Researcher: Which surface of the target, archaemetzincin, does this antibody Fv cover?

Modeller: An exposed strand edge, the histidine-bearing helix beside it, and the surrounding loops and helical patch. Nothing here is measured in a lab: the structures, and the verdict on each change, come from computer prediction.

Researcher: Here are the sequences, numbered sequentially along each chain.

Target: MGNNLALIATFGVDDFTGTTLSEAVDVLKEKFHLKGEYFGNFSPPLLNARDGQFYADAMLFHLTKIKPPSAVAILGITPYDIYSDGLNFVFGVASPHYRAAVVSYARLLTPDRELFISRVRKEVTHEMGHVFGLEHCTTPGCVMNFSNSLYEVDLKSENFCDRCRKKLEETLRGLGVI

Starting heavy chain (HC, the VH) and light chain (LC, the VL): VH: QVQLQESGPGLVKPSETLSLTCTVSGGSISSSSSSWGWIRQPPGKGLEWIGSILFGETPFYNPSLKSRVTISVDTSKNQFSLKMNSMTAADTAVYYCARLPSPLLWPSGGNENNLKQYWGQGTLVTVSS VL: QSALTQPPSVSGAPGQRVAISCTGSSANSGDLSTVHWYQQLPRTAPKLLIYGNVIRQSGVPDRFSGSQSGTSASLVITGLQPEDEADYFCQSSDHSLGSRVFGTGTKVTVL

Here is the predicted structure of the unmutated complex.
């Protein structure tokens, strides 16, 4: 059944890809009631690539071309640093229109394994929240808080506030996921 | 750097069709992330988004204008165009073409606060008999 | 989607605080989507000041700030300066439908 399927694609791989994929699958199940399945690895698109960074929007548009109708959403994960228009880097980019998101863990890396996992879970939760129509939130600690630094990522929780969680549940119910 | 220039008639008769062209230089109109749009401003009044096109997608139109508006792209000339049927005096305005970030994407992160937008200088279109 | 409602004008003396409201009358959900703010000087194209409700464009003074709550957004100018005299527009986007709506515009007058 395609109403609970979420695909995960990688744009490049490294030693941390396995952990990141595992945590993304867990987040999709725990926070979104979705079955995450690995789709495959793809070369990062070169459109607007610049020194040391790939263009996040190009990765997202690649996902829109390969996402089958049977998948409710598609998530791209990359070890490479990425940027988008108006920002010197992004942790991710999402589209509720396409039900697609990209997350980079390049800037989340740290020797502290538990902190790395915490950052990955927060960022996957945040971008997938946007995929299902959640906006940035100002409730203290909500995972939907806008974060423009690792410090801000580390301060928020991996959980939705009550308002965001309620909105997410309404959307997931409307899609037949729950 | 990207530059946009509107061209077309400055005077249109009532009930006729307005046809405007935006010529893009310093960049390709085929950029997959960009939204190419038309915005108008009646003299002394506010801005009204007419519609936008993302290359490879169908255009998105203002619902109040949708029935009389067509936006198209000519990649060979690096141009995009606006046609608006059944012009009336209420359509007299400055018409801008613009390249705006896509409204369909939501980026997260960063602190470089310079969201790139490119606007033409605007062209006055007067609807008069 | 209807136009966003703004006051037609606001005024203040140099150094004062002015606020410009932007109110949606959207038929969808009631919440106002992400809001951008533009400044337009006479006979020029609009210039983006604030995007994503709160993020100032590079080069925009910190006396400009934005906020959003429910169906309303606000642009605040503190320490009003003569060069702030302009028209100001809010703009909302629907990230799902790809539509854009501008506010009715506010003329700021510096006394």
């Amino acid at each position: 059944m395609g109403n609970n399927l979420a695909l995960i694609a990688t744009f490049g791989v490294d030693d941390f890809t396995g952990t990141t994929l595992s945590e993304a699958v867990d987040v999709l199940k725990e926070k979104f009631h979705l079955k995450g399945e690995y789709f495959g690895n793809f070369s990062p698109p070169l459109l607007n690539a610049r020194d040391g960074q790939f263009y996040a929007d190009a990765m997202l548009f690649h996902l829109t071309k390969i996402k089958p109708p049977s998948a409710v959403a598609i998530l791209g994960i990359t070890p490479y640093d990425i940027y988008s228009d108006g920002l010197n880097f992004v942790f991710g980019v999402a589209s509720p229109h396409y039900r697609a998101a990209v997350v980079s863990y390049a800037r989340l890396l740290t020797p502290d394994r538990e902190l790395f996992i915490s950052r990955v879970r927060k960022e996957v939760t945040h971008e997938m929240g946007h995929v299902f129509g959640l906006e940035h939130c100002t409730t203290p600690g909500c995972v939907m808080n806008f974060s423009n630094s690792l410090y801000e990522v580390d301060l928020k929780s991996e959980n939705f506030c009550d308002r965001c969680r309620k909105k997410l549940e309404e959307t997931l119910r409307g899609l037949g996921v729950i | 750097q990207v530059q946009l220039q509107e061209s077309g008639p400055g005077l249109v008769k009532p009930s006729e069709t307005l046809s405007l062209t935006c010529t893009v230089s310093g960049g390709s109109i085929s950029s997959s992330s960009s939204s190419w749009g038309w915005i108008r401003q009646p003299p002394g009044k506010g801005l009204e988004w007419i519609g936008s096109i993302l290359f490879g997608e169908t255009p998105f139109y203002n619902p109040s204008l949708k029935s009389r508006v067509t936006i198209s792209v000519d990649t060979s000339k690096n141009q995009f165009s606006l046609k608006m049927n059944s012009m009336t005096a209420a359509d007299t305005a400055v018409y801008y073409c613009a390249r705006l970030p896509s409204p369909l994407l939501w980026p997260s992160g960063g602190n470089e606060n310079n969201l790139k937008q490119y606007w033409g200088q605007g062209t006055l279109v007067t609807v008069s008999s | 989607q209807s136009a966003l409602t703004q006051p037609p004008s606001v005024s203040g003396a140099p150094g004062q605080r002015v606020a410009i409201s932007c109110t949606g009358s959207s038929a969808n959900s009631g919440d106002l989507s992400t809001v951008h703010w533009y400044q337009q000087l006479p006979r020029t194209a609009p210039k983006l000041l604030i995007y994503g409700n709160v993020i100032r464009q590079s080069g925009v003074p910190d006396r400009f700030s934005g906020s959003q709550s429910g169906t309303s957004a606000s642009l605040v100018i503190t320490g009003l300066q003569p060069e702030d005299e302009a028209d100001y527009f809010c703009q909302s986007s629907d990230h799902s439908l790809g539509s854009r709506v501008f506010g009715t515009g506010t003329k700021v007058t510096v006394l």

Each step mutates the template, the best design so far. How do HC Leu105 to Gly, Glu112 to Arg and Leu115 to Tyr compare with it?

Modeller: They fall far short in predicted affinity. In the template, these CDR-H3 residues touch the target's Leu60/Phe61 patch, Asn88 and Asp85/Gly86, respectively. Losing Leu105's hydrophobic packing may matter, but the variant has no reliable pose to inspect.

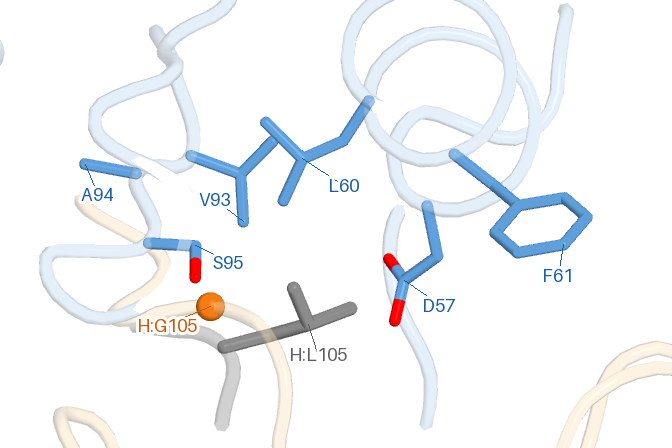
HC Leu105 to Gly near target Leu60, Phe61 and Val93, with the old side chain gray, the new orange and the target blue. Here and below, any dashes link polar atoms that lie close in one sampled model; the text goes by what most predictions agree on, which may be fewer bonds.

Researcher: Would HC Pro107 to Val with LC Ser29 to Gly help or hurt?

Modeller: Help, the prediction says, so both enter the template. Val107 meets target Leu87 as proline did, and LC position 29 makes no lasting contact either way. Valine may suit that hydrophobic spot while freeing the backbone, though neither mutation is tested alone.

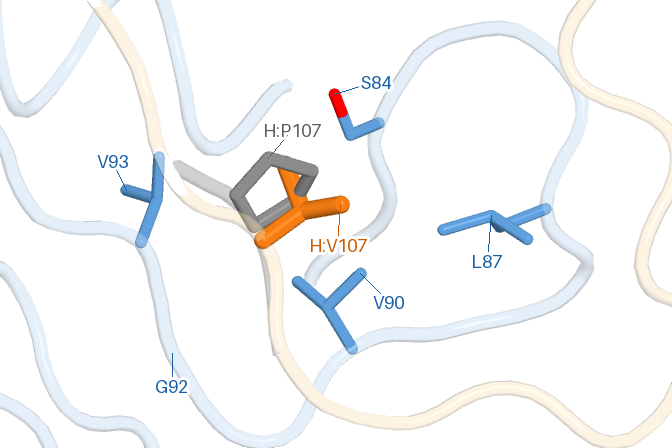
HC Pro107 to Val near target Leu87 and Val93.

Researcher: True or false: HC Ser33 to Pro, Thr58 to Ile and Glu112 to Tyr would outperform the template.

Modeller: False, they are expected to underperform. Pro33, in CDR-H1, trades hydrogen bonds to target Tyr55 and Asp57 for packing against Leu47 and Tyr55. Ile58 only grazes target Tyr98, and Tyr112 settles against Leu87. Neighbouring serines lose bonds to target Asn48 and Asp85, but the cause is unclear.

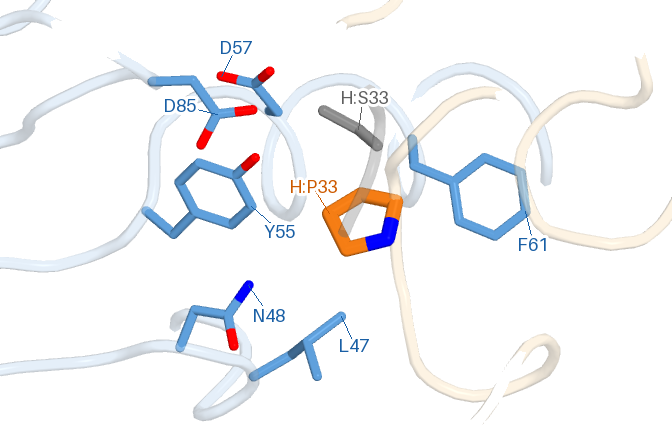
HC Ser33 to Pro near target Leu47, Tyr55 and Asp57.

Researcher: What happens with HC Ser32 to Gln and Lys116 to Leu?

Modeller: Predicted binding weakens. Leu116 keeps lysine's contact with target Gly86, while Gln32 gives up a hydrogen bond to target Asp85 and lies against Phe61. The longer side chain may unsettle CDR-H1.

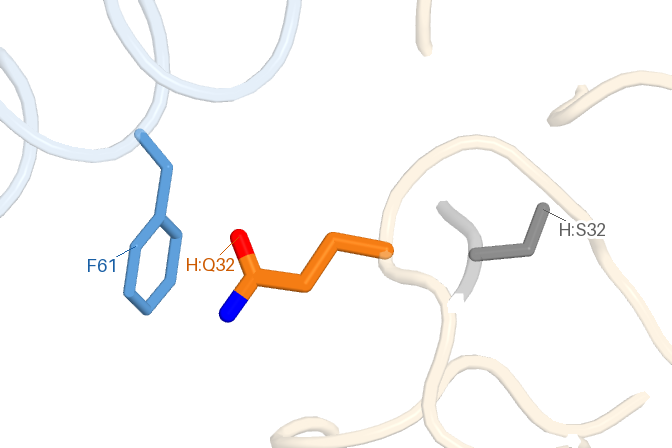
HC Ser32 to Gln near target Phe61, with the old binder laid onto the new pose.

Researcher: Would HC Ser32 to Gln, Trp106 to Asn and Asn111 to Thr raise or lower binding?

Modeller: Lower it, by prediction. Gln32 again leaves target Asp85, and Thr111 bonds to Asn88 but loses Phe89. Asn106 hydrogen-bonds to target His130 and Glu135 yet loses tryptophan's packing on Pro96 and His136, so polar bonds may not replace a ring here.

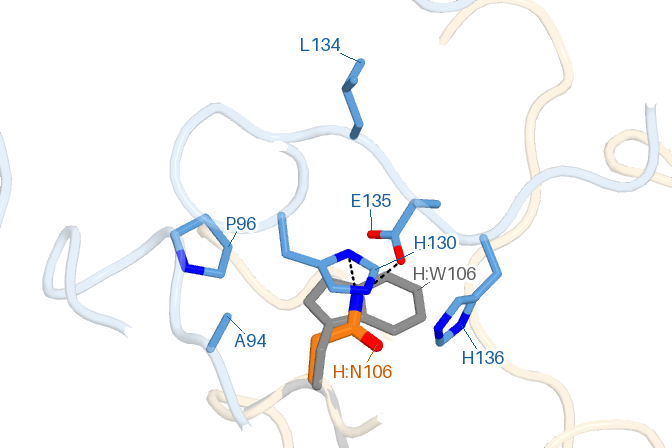
HC Trp106 to Asn near target Pro96, His130, Glu135 and His136.

Researcher: How do HC Lys116 to Arg, LC Ser33 to Glu and LC Tyr51 to Trp compare?

Modeller: They fall short in modelled affinity. Arg116 loosens the contact with target Gly86, while the framework's Trp51 gains packing on Leu87. LC Glu33 puts a negative charge beside target Glu135, which probably repels it.

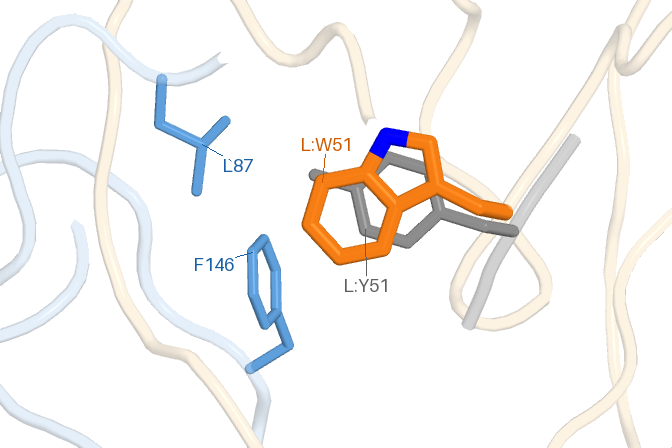
LC Tyr51 to Trp near target Leu87 and Phe146.

Researcher: Would HC Ser31 to Thr, Leu104 to Gly and Asn114 to Tyr help or hurt?

Modeller: Hurt badly, in the prediction. Gly104 keeps the backbone bond to target Ser95 but has no side chain to cover His97 and Tyr98. Thr31 and Tyr114 also lose backbone bonds, to target Asn48 and Gly86.

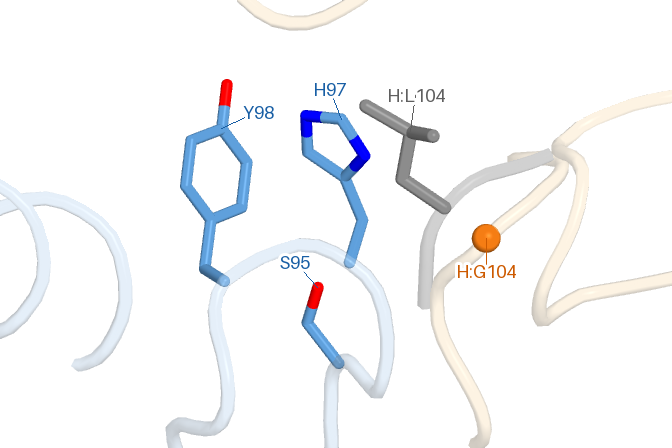
HC Leu104 to Gly near target Ser95, His97 and Tyr98.

Researcher: True or false: HC Ser33 to Lys, Ser34 to Asn and Asn113 to His would outperform the template.

Modeller: False, the prediction is roughly a tie, so the template stays. Lys33 loses serine's hydrogen bonds but still touches target Asp57 and Phe61, and Asn34 keeps the bond to Asp85. His113 gains packing on target Leu87 and Phe146, perhaps offsetting the losses.

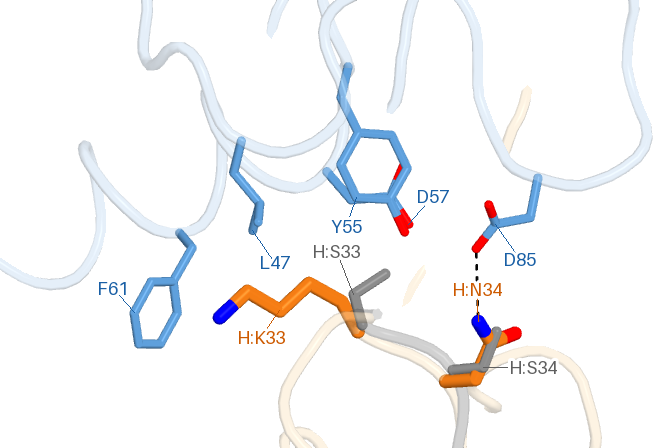
HC Ser33 to Lys and Ser34 to Asn near target Asp57, Phe61 and Asp85.

Researcher: What happens with HC Ser108 to Gly and LC Thr34 to Arg?

Modeller: Predicted binding gets much weaker, and no dependable pose emerges. In the template, Ser108 pairs its backbone with target Phe91 and Gly92 and hydrogen-bonds to His126 and Glu127, while LC Thr34 bonds to Glu135. Losing either hydroxyl could be costly.

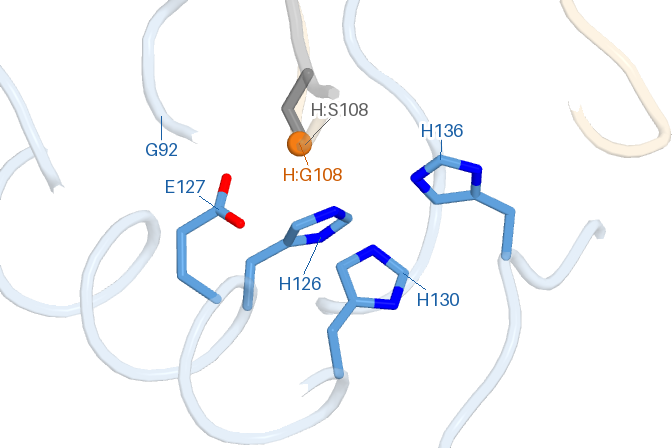
HC Ser108 to Gly near target Gly92, His126 and Glu127.

Researcher: Would HC Leu104 to Gly, Asn111 to Gln and Leu115 to Ile raise or lower binding?

Modeller: Lower it sharply, as modelled. Gln111 loses the backbone bond to target Asn88, Ile115 gains contact with Leu87, and Gly104 again uncovers His97 and Tyr98. Both Gly104 variants fall steeply with different partners, suggesting that the leucine matters.

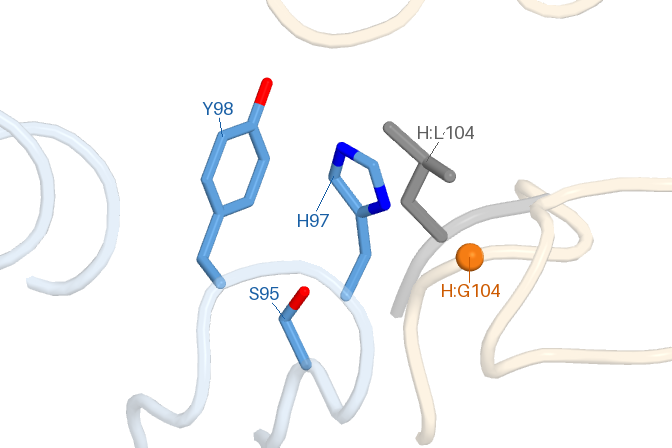
HC Leu104 to Gly beside target His97 and Tyr98.

Researcher: How do HC Ser33 to Pro, Trp106 to Tyr and Glu112 to Tyr compare?

Modeller: They outperform the template in predicted affinity, and all are kept. Tyr106 loses target His136 but retains the backbone bond to Ala94 and ring packing on Pro96 and His130, adding a hydrogen bond to Glu135. Pro33 again meets target Leu47 and Tyr55, and Tyr112 has no stable contact. Those two fared worse alongside Ile58, which points to Tyr106, although Ile58's absence could also contribute.

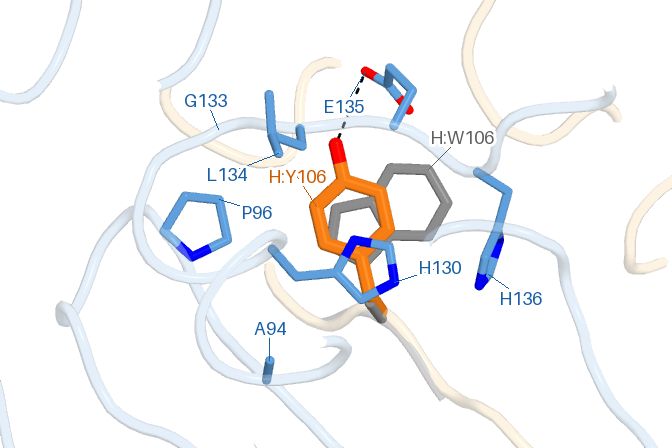
HC Trp106 to Tyr near target Pro96, His130 and Glu135.

Researcher: Would HC Ser34 to Gly, HC Leu115 to Tyr and LC Gly98 to Pro help or hurt?

Modeller: Hurt, according to the prediction. Tyr115 touches target Asp85 and Gly86 as leucine did, while Gly34 and Pro98 merely brush the target. Elsewhere, LC Asp31 loses its salt bridge to target Arg163 and LC Ser33 its bond to Glu135, so the light chain may shift.

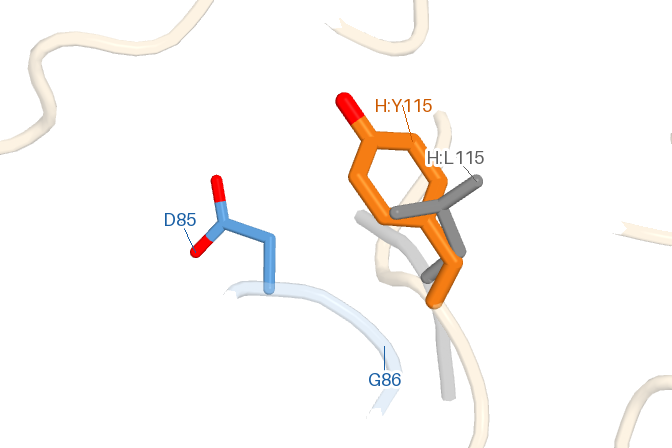
HC Leu115 to Tyr near target Asp85 and Gly86.

Researcher: True or false: HC Ser34 to Gly, HC Asn111 to Asp and LC His95 to Tyr would outperform the template.

Modeller: True, as predicted, and they become the template. Asp111 firms up a marginal contact with target Asn88, Tyr95 lies on Pro96 as histidine did, and Gly34 has no regular partner. HC Arg99 also gains a salt bridge to target Asp85. No single mutation can take the credit.

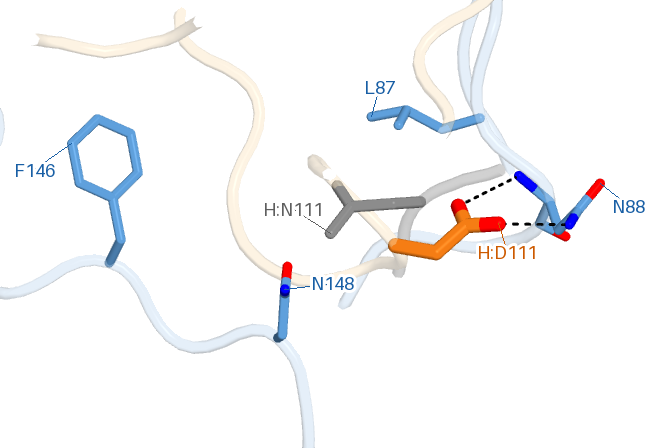
HC Asn111 to Asp near target Asn88 and Asn148.

Researcher: What happens with HC Ser108 to Lys and Gly109 to Trp?

Modeller: Expected binding drops steeply. Lys108 gains a salt bridge to target Glu123, but nears the like-charged Lys156 and loses serine's bonds to the strand, His126 and Glu127. Trp109 rests on target Phe146, where glycine only skimmed the strand. This turn probably lacks room for such bulk.

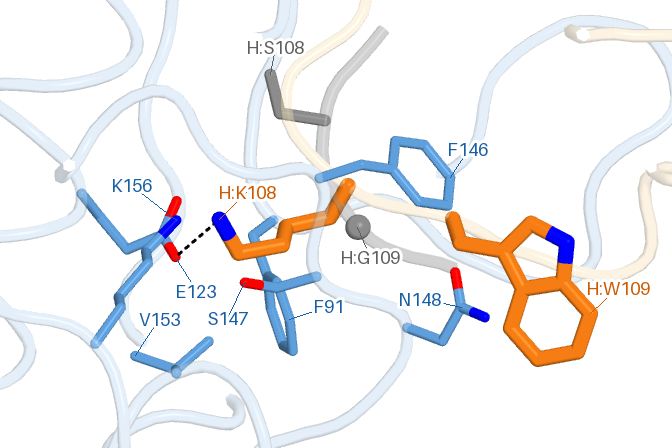
HC Ser108 to Lys and Gly109 to Trp near target Phe91, Glu123, Phe146 and Lys156.

Researcher: Would HC Ser32 to His and Arg99 to Lys raise or lower binding?

Modeller: Neither; predicted binding is about unchanged, and the template stays. His32 loses a backbone bond to target Asn48, while Lys99 preserves the salt bridge to Asp85, suggesting that either positive side chain serves.

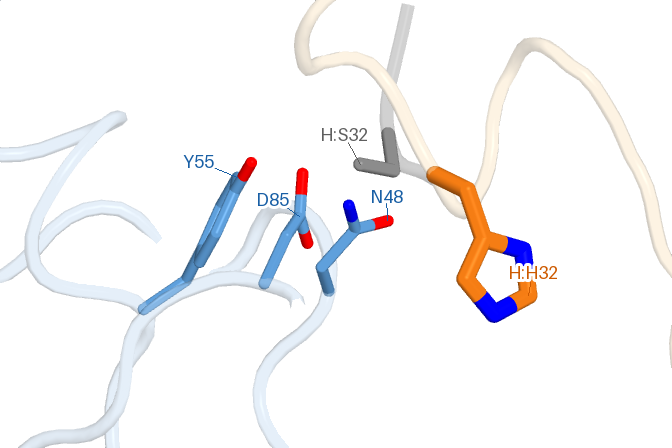
HC Ser32 to His near target Asn48, Tyr55 and Asp85.

Researcher: Which design is best overall?

Modeller: The one carrying HC Pro33, Gly34, Tyr106, Val107, Asp111 and Tyr112 with LC Gly29 and Tyr95. Its predicted binding is far better than the start's, with a confidently modelled interface.

Final sequences: VH: QVQLQESGPGLVKPSETLSLTCTVSGGSISSSPGSWGWIRQPPGKGLEWIGSILFGETPFYNPSLKSRVTISVDTSKNQFSLKMNSMTAADTAVYYCARLPSPLLYVSGGDYNNLKQYWGQGTLVTVSS VL: QSALTQPPSVSGAPGQRVAISCTGSSANGGDLSTVHWYQQLPRTAPKLLIYGNVIRQSGVPDRFSGSQSGTSASLVITGLQPEDEADYFCQSSDYSLGSRVFGTGTKVTVL

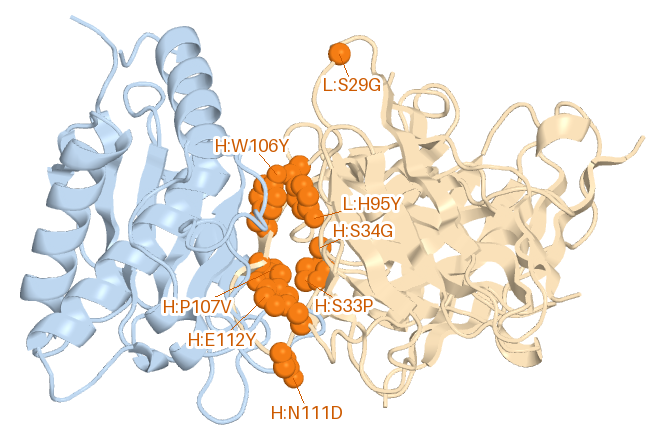
The final complex, with the target pale blue, the binder pale orange and changed side chains as orange spheres.

Researcher: So what does this target want from a binder?

Modeller: The predictions favor a CDR-H3 whose backbone bonds along the target strand from Phe91 to Ser95. They favor leucines at HC 104 and 105, covering target His97/Tyr98 and Leu60, and an aromatic at HC 106, preferably tyrosine, reaching His130 and Glu135. Next come valine at HC 107 against target Leu87, a small serine at HC 108 for His126 and Glu127, and a positive charge at HC 99 for Asp85.

They disfavor glycine at HC 104, 105 or 108, bulk at HC 108 and 109, glutamine at HC 32, and negative charge beside target Glu135. Every step combines mutations, so each preference remains an inference.